A helical minibinder at the surface of ribonuclease VapC

The starting design is a 75-residue minibinder that lays two helices against a largely helical surface of ribonuclease VapC from Cyanobacteriota. All structures and binding effects described here come from prediction rather than measurement.

Target sequence: MTTAFRCVVDASVAIKQFIRDPLSEKTIELFALLVEPETEFLVPDLFYIEMANILWKYLRAGQLTARQVQEALTFLEGYPLWVFSTVPLMREAVNLGIAYNLTAYDGSYVALAKRLDAPLLTLDRKLFEALATSSLAVFWFDDFPIP

Starting binder sequence: MFGGESSEERARRYAVRFAIMLLFLIEDLEEAIEELEEAEEDDGDDEDEETIDDFKFLIPIYRKLFDRVLEALER

Modelled complex:
């Protein structure tokens, strides 16, 4: 039995592929689903700069080397993600930010997930808790079963 | 936009690229470990033991994933 799986992922999940973390293996297993023909991972285009910024912060803190960062960036460039412009998302991102006290950055992920009727997987506690009272499909990745 | 790629064709192309990237990543990490260990022996370069440990933690996970991707390609 194979069903289509679509999700929006954010940088808090994706970064776990490149660091030593209890969720590293699970995150890598998630991204391996992209070998299945019906799997689609969806991101707003700001995802790439957010990943670069997180990797840069790890580098500045001495928690990753420049070599580790360059290898992670090369890996990210190779992913066949469905990348969405934030231009058509920005109005709804602001509306969600007003409704749930989110940044427009976080609101863009939520807006994309809402627009495409796809679950958002996150490890950002503030984002997850902000949407806990909503009907939006935002899931804590640690608790999300890999399909 | 004639002859658009099916989802299965796209997934297979990704799987091939993903397998190749995993292989290169594993080889690059193994080489990086050797270089860091050699720099430690040569004195004068700071070497981060936690970096070596992180690479040694990730390599078997990446290799396991590589094997899964290769099996999927052989279907």
């Amino acid at each position: 039995m194979t069903t289509a799986f679509r999700c929006v992922v954010d940088a808090s999940v994706a970064i776990k592929q490149f660091i030593r973390d209890p969720l590293s293996e699970k995150t890598i297993e998630l991204f391996a689903l992209l070998v299945e023909p019906e799997t689609e991972f969806l991101v707003p285009d700001l995802f790439y700069i957010e990943m670069a910024n997180i990797l840069w912060k790890y580098l500045r803190a001495g928690q990753l080397t420049a070599r580790q960062v360059q290898e992670a960036l090369t890996f990210l460039e190779g992913y066949p993600l469905w990348v969405f412009s934030t231009v058509p998302l920005m109005r709804e991102a602001v509306n969600l930010g007003i409704a749930y006290n989110l940044t427009a950055y976080d609101g863009s992920y939520v807006a994309l997930a809402k627009r495409l009727d796809a679950p958002l997987l996150t490890l950002d506690r503030k984002l997850f808790e902000a949407l806990a009272t909503s009907s939006l499909a935002v899931f804590w990745f640690d608790d999300f079963p890999i399909p | 936009m004639f002859g658009g790629e099916s989802s299965e064709e796209r997934a297979r192309r990704y799987a091939v690229r993903f397998a190749i990237m995993l292989l290169f990543l594993i080889e690059d990490l193994e080489e990086a470990i050797e270089e860091l260990e050699e720099a430690e022996e040569d004195d004068g370069d700071d070497e981060d033991e936690e970096t070596i440990d992180d690479f040694k933690f990730l390599i078997p996970i990446y290799r396991k994933l590589f094997d899964r991707v290769l099996e999927a390609l052989e279907r």

The binder's first helix runs from target V35, P37 and P80, across F75, to R67 and E71. Its second helix returns past target T65, Q68 and R20 and follows the helix bearing E25, I28, E29 and A32. Substitutions always refer to the binder, and each candidate is compared with the current lead, initially this design.

The first candidate, D28S/A32Q, improves predicted binding. In the first helix, D28 places a negative charge near target E71, and serine replaces that repulsion with a hydrogen bond. Q32 keeps alanine's contact with target R67 and reaches far enough to hydrogen bond with T65. Either change could be responsible, and both are carried forward.

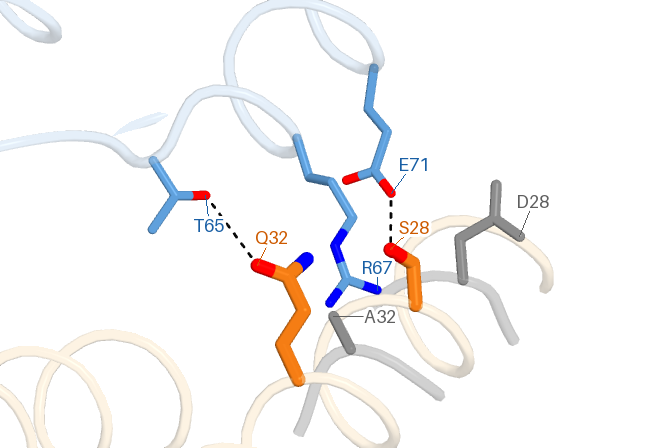
D28S/A32Q beside target T65, R67 and E71, with old side chains in gray, new ones in orange and target residues in blue. Each close-up shows one of several predicted models, with close polar atoms joined by dashes; only those that persist from model to model count as bonds in the text.

Y14N/F57Y leaves predicted binding essentially unchanged. In the first helix, Y14 covers target L34, V35, Y79 and P80, whereas the smaller asparagine reaches only P80. In the second, Y57 still lies against target R20 and adds a hydrogen bond to the backbone of D21. A loss and a gain may cancel, and neither substitution is kept.

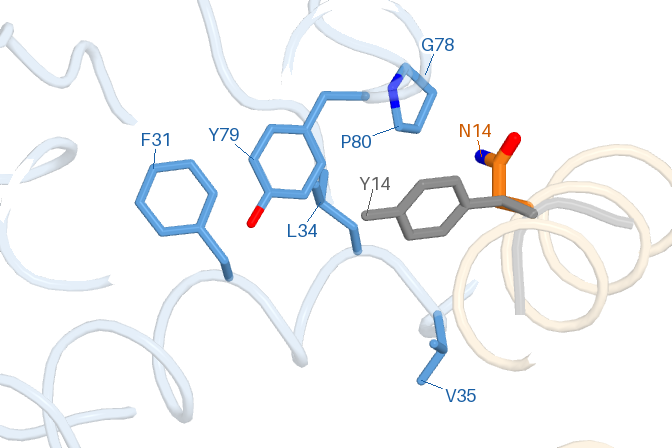
Y14N with target L34, V35, Y79 and P80.

M21H/L25K is predicted to diminish binding. In the middle of the first helix, H21 retains methionine's contact with target F75 but loses T74, while K25 leaves target E71 for I28 and the backbone of Q17. The binder shifts, losing the hydrogen bonds made by its S28 and Q32. Polar side chains seem poorly suited to the hydrophobic patch around target F75.

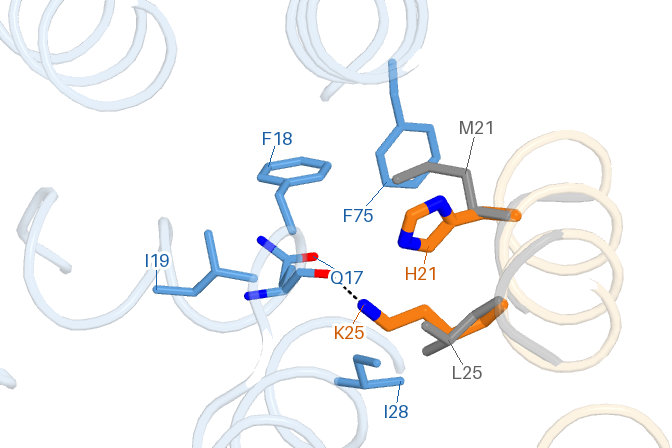
M21H/L25K near target Q17, I28 and F75, with the old binder overlaid on the new pose.

T51F is expected to help binding. Near the start of the second helix, threonine only grazes target T65, whereas phenylalanine lies along the loop formed by G62, Q63, L64 and T65. The large ring probably buries surface that threonine cannot reach, and it joins the current lead.

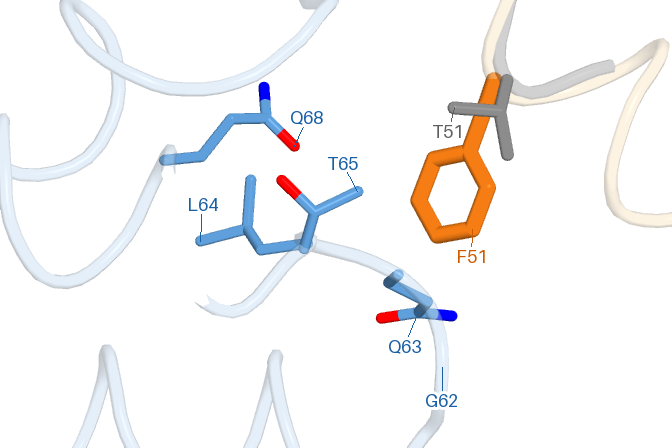
T51F beside the target loop from G62 to T65.

With D54M/F55Y, predicted binding is reduced. Methionine gives up the salt bridge between D54 and target R20 and rests on target L64 instead. The neighbouring tyrosine keeps phenylalanine's contact with target Q68 and adds a hydrogen bond to it. The lost charge pair is a plausible cause, although the two effects are not separated.

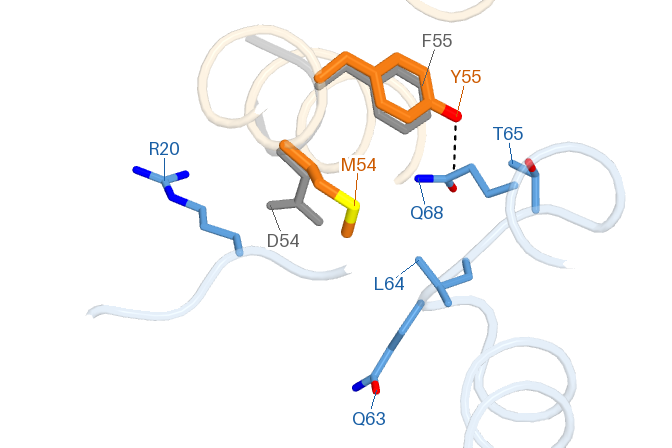
D54M/F55Y with target R20, L64 and Q68.

I61F, midway along the second helix, is expected to hurt binding. Isoleucine rests on target E25, and the ring extends to E29 as well, but the binder moves and its F18 and L22 lose target F75. In this setting, the extra bulk appears to be accommodated at the first helix's expense.

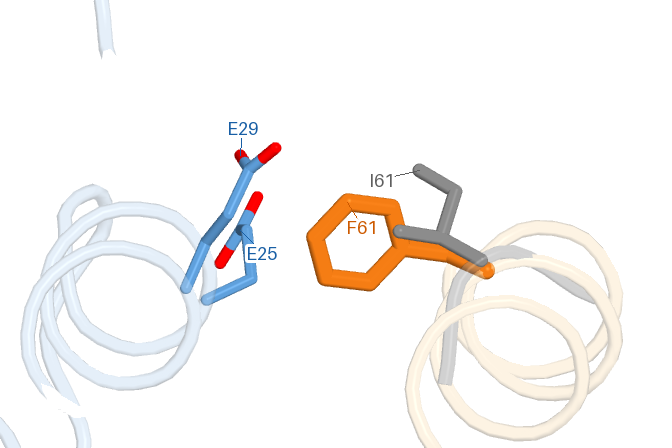
I61F near target E25 and E29, with the old binder overlaid on the new pose.

At the same position, I61R also reduces predicted binding. Arginine adds salt bridges with target E25 and E29, an apparently good match for this acidic patch. Yet the pose shifts again, separating binder L22 from target F75 and binder L25 from target E71. The local attraction may not repay the packing lost elsewhere.

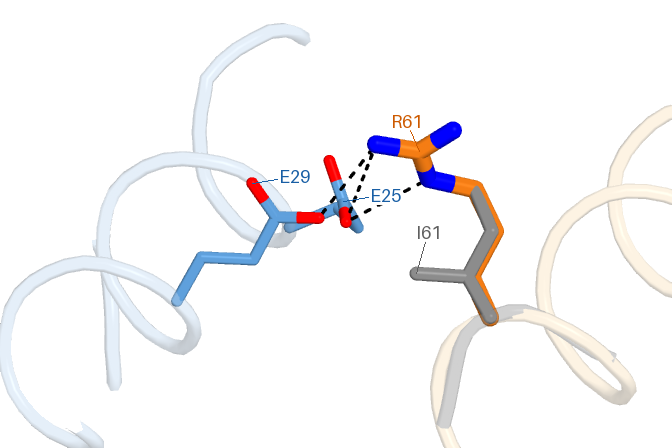
I61R with target E25 and E29, the old binder superimposed on the new pose.

S7V/E31L/Y62W is predicted to diminish binding sharply. In the current lead, S7 touches target P37, E31 forms a salt bridge with target R67, and Y62 lies on target I28 while hydrogen bonding to the backbone of Q17. Leucine cannot form that bridge and tryptophan lacks the hydroxyl, but the candidate cannot be placed reliably, so its contacts are unknown.

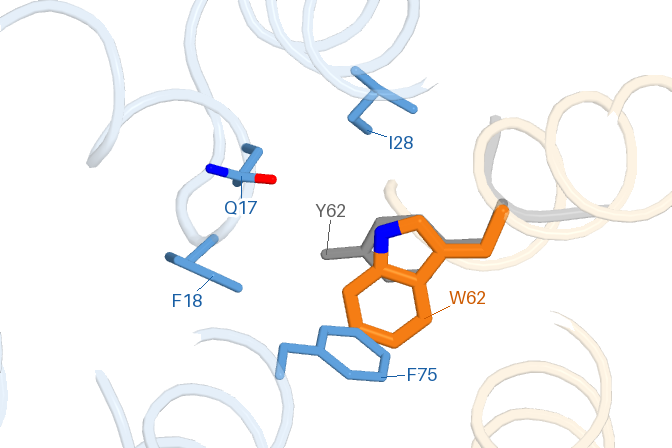
Y62W with target Q17, F18, I28 and F75.

S7V alone makes no appreciable difference to predicted binding and is not retained. Valine touches target P37 as serine does. This suggests that the preceding loss involves E31L, Y62W or both.

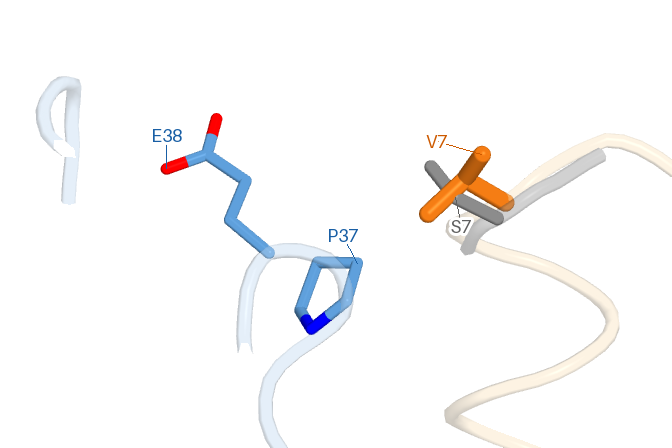
S7V beside target P37 and E38.

With I61L, predicted binding stays about the same. Leucine keeps the contact with target E25 and adds S24 and I28. An aliphatic side chain of equal size seems tolerated, but its wider reach brings no evident benefit, and the current lead keeps isoleucine.

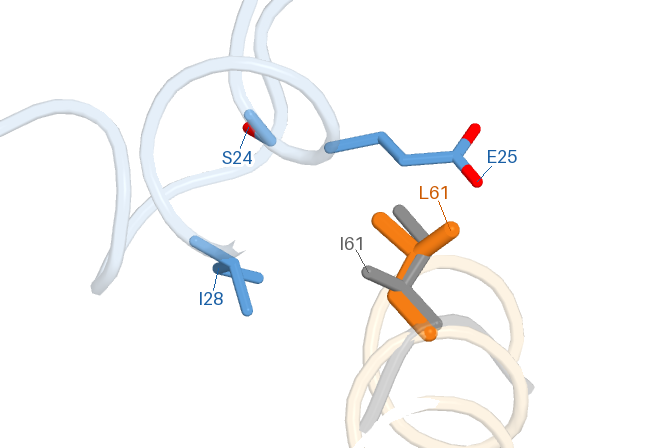
I61L with target S24, E25 and I28.

F51H/D53W greatly reduces predicted binding. The smaller, more polar histidine only brushes target G62 and Q63, where phenylalanine covers the loop through T65. Position 53 makes marginal contact with target R20 as either aspartate or tryptophan, and binder F57 loses its own contact with R20. Weakened loop packing would fit the T51F result, though tryptophan may contribute.

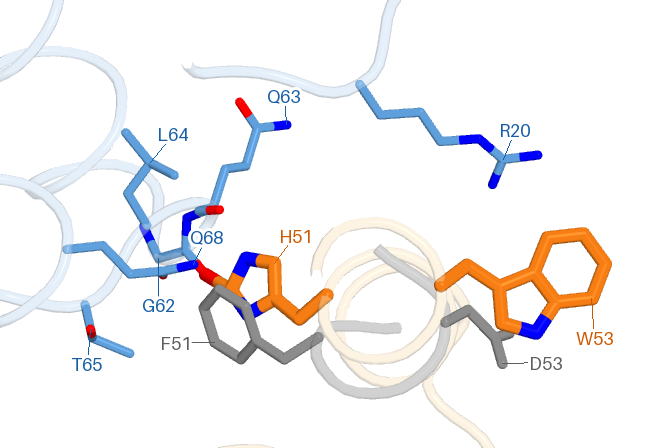
F51H/D53W near target R20 and the loop from G62 to T65.

Y14I/L25V/Q32E is expected to hurt binding. Of tyrosine's target partners, I14 keeps only P80. V25 still meets target E71 and F75, and E32 preserves the hydrogen bond to target T65 and the contact with R67. Smaller side chains at 14 and 25 may bury less surface, but the contacts do not single out a cause.

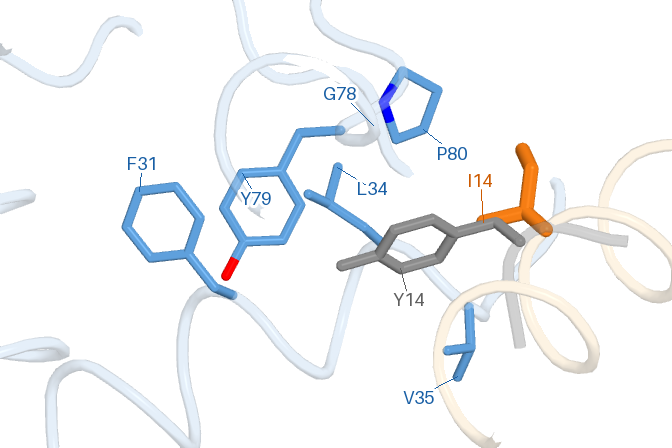
Y14I with target L34, V35, Y79 and P80.

With I61Y, predicted binding falls steeply. Where isoleucine simply rests on target E25, tyrosine also hydrogen bonds to that residue's backbone and to E29. The binder is displaced, however, and its L22, L25 and L29 lose target F75, E71 and Q68, respectively. As with arginine, new polar contacts seem to come at the cost of the first helix's fit.

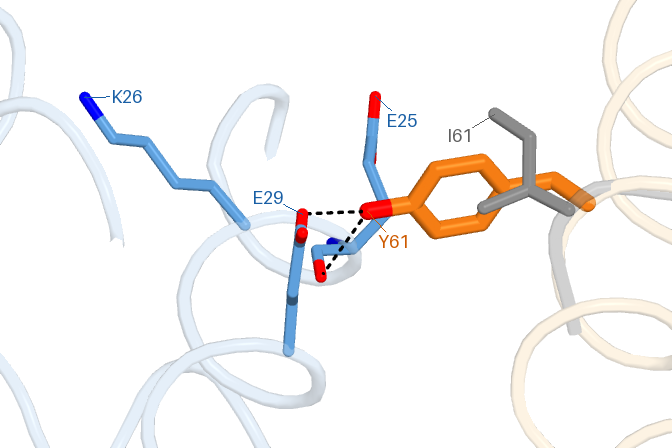
I61Y near target E25, K26 and E29, with the old binder overlaid on the new pose.

Y14R is predicted to boost binding. Arginine gives up tyrosine's contact with target Y79 but still lies against V35 and P80, and it hydrogen bonds to the backbone of L34. Its long stem and polar tip plausibly suit a site offering both nonpolar surface and a backbone carbonyl. This candidate becomes the current lead.

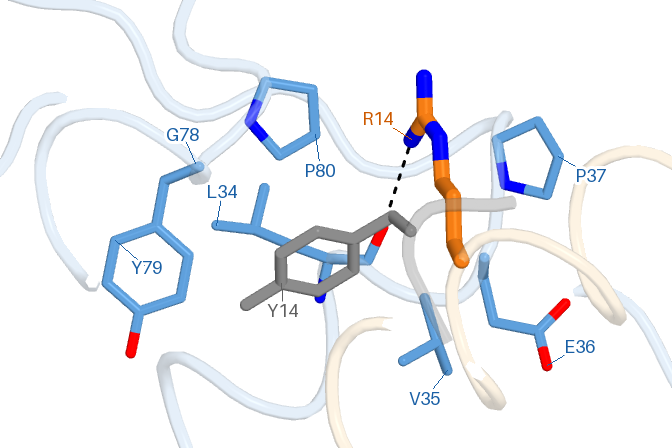
Y14R among target L34, V35, Y79 and P80.

I61F, now in the presence of R14, strongly reduces predicted binding. The ring adds target I28 to the existing E25 contact, while binder A15 loses target V35 and binder F18 loses target F75. Enlarging position 61 alone again appears to disturb the other helix.

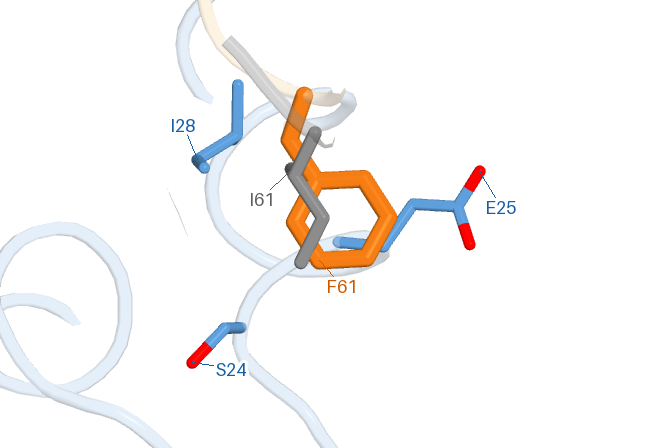
I61F with target S24, E25 and I28.

R10F/F55L/K64Q is expected to hurt binding severely. In the current lead, R10 on the first helix touches target P37, while on the second F55 rests on target Q68 and K64 forms a salt bridge with target E25. The substitutions remove two positive charges and shrink position 55. Any of these could matter, but the predicted placement is too uncertain to show which contacts survive.

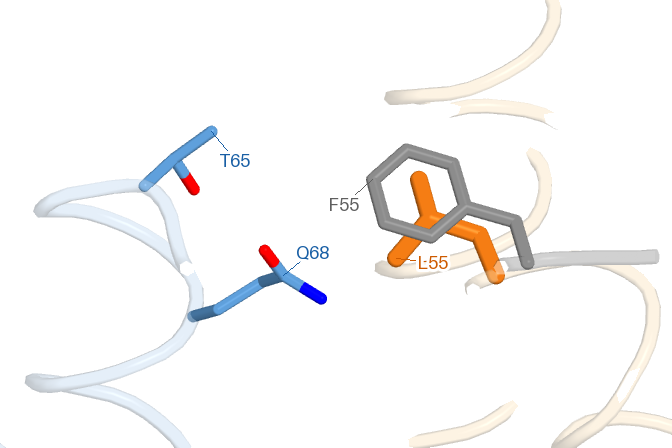
F55L beside target T65 and Q68.

R14I/I61F/L65F improves predicted binding, and all three substitutions are carried forward. I14 retains only target P80, giving up V35 and the hydrogen bond to L34. F61 adds target I28 to E25, and F65 adds target F31 to leucine's contacts with I28 and A32. Meanwhile, binder F18 moves from target A32 and F75 toward L34 and P80. The two new rings, one helical turn apart, may fit together while F18 takes up room vacated at position 14. No single substitution can be credited, but the effect of F61 appears to depend on its neighbours.

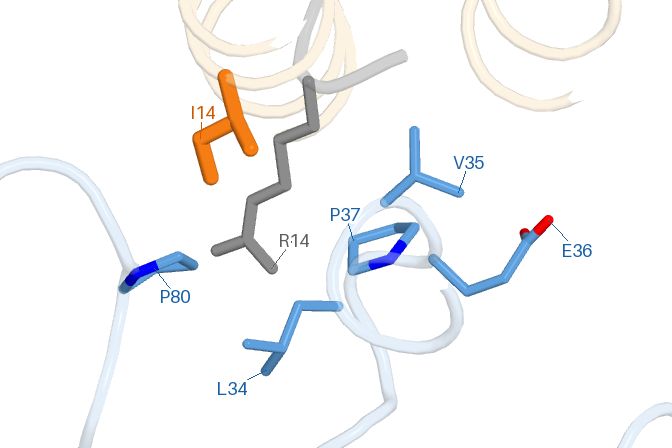
R14I with target L34, V35 and P80.

D54L is predicted to diminish binding. Leucine stays against target R20 and adds I19, but it cannot form aspartate's salt bridge. Elsewhere, binder L58 loses target I19 and binder Q32 its hydrogen bond to target T65, although binder S28 gains hydrogen bonds to target R67 and E71. Together with the earlier methionine candidate, this suggests that the charge pair is worth more than added nonpolar contact, and aspartate stays.

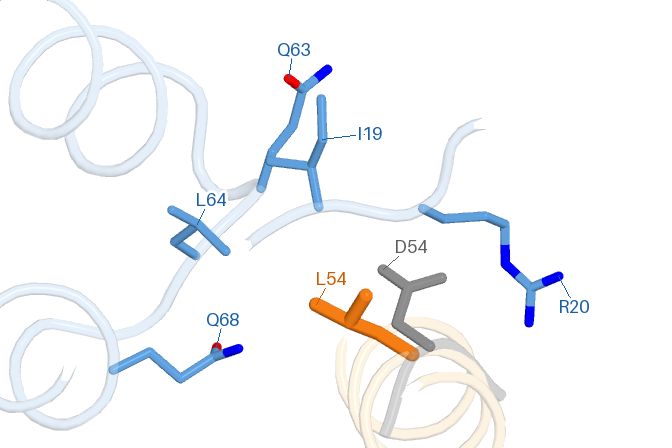
D54L near target I19, R20 and L64.

The best design overall is therefore the one reached with R14I/I61F/L65F. It differs from the start by Y14I/D28S/A32Q/T51F/I61F/L65F, its predicted binding is greatly improved, and its interface is modelled with confidence.

Final binder sequence: MFGGESSEERARRIAVRFAIMLLFLIESLEEQIEELEEAEEDDGDDEDEEFIDDFKFLIPFYRKFFDRVLEALER

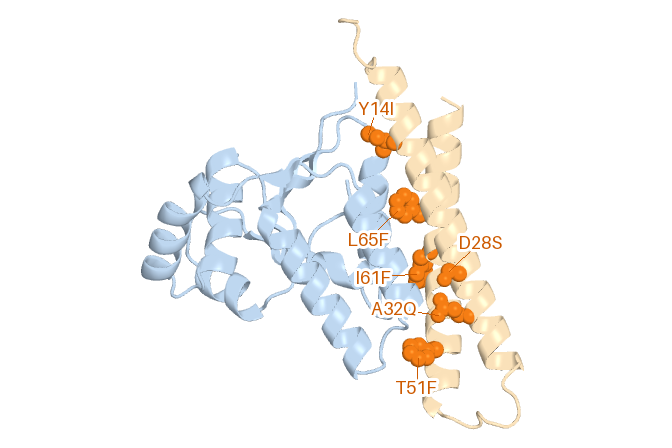
The final complex, with the target in pale blue, the binder in pale orange and side chains that differ from the start as orange spheres.

Against this target, the predictions favor a hydrophobic centre bordered by matching charges. On the binder's first helix, F18 covers target L34, V35, Y79 and P80, while nonpolar M21, L22 and L25 surround target F75. On the second, a large nonpolar ring at 51 suits the target loop around L64, and binder F61, Y62 and F65 gather at target I28, with the tyrosine also bonding to the backbone of target Q17. At the rim, binder D54 and E35 pair with target R20 and R67, binder K64 with target E25 and E29, and binder R75 with target E36. Neutral polar side chains appear to suit positions 28 and 32, while the preferred residue at 14 seems to depend on the rest of the interface.

The predictions argue against an acid facing target E71, polar replacements at 21 and 25 together, and trading the aspartate at 54 for a hydrophobic residue. They also disfavor enlarging position 61 on its own, since phenylalanine there is part of an improvement only alongside I14 and F65. Throughout, a new hydrogen bond or salt bridge appears to be a poor exchange for the packing that holds both helices on the target.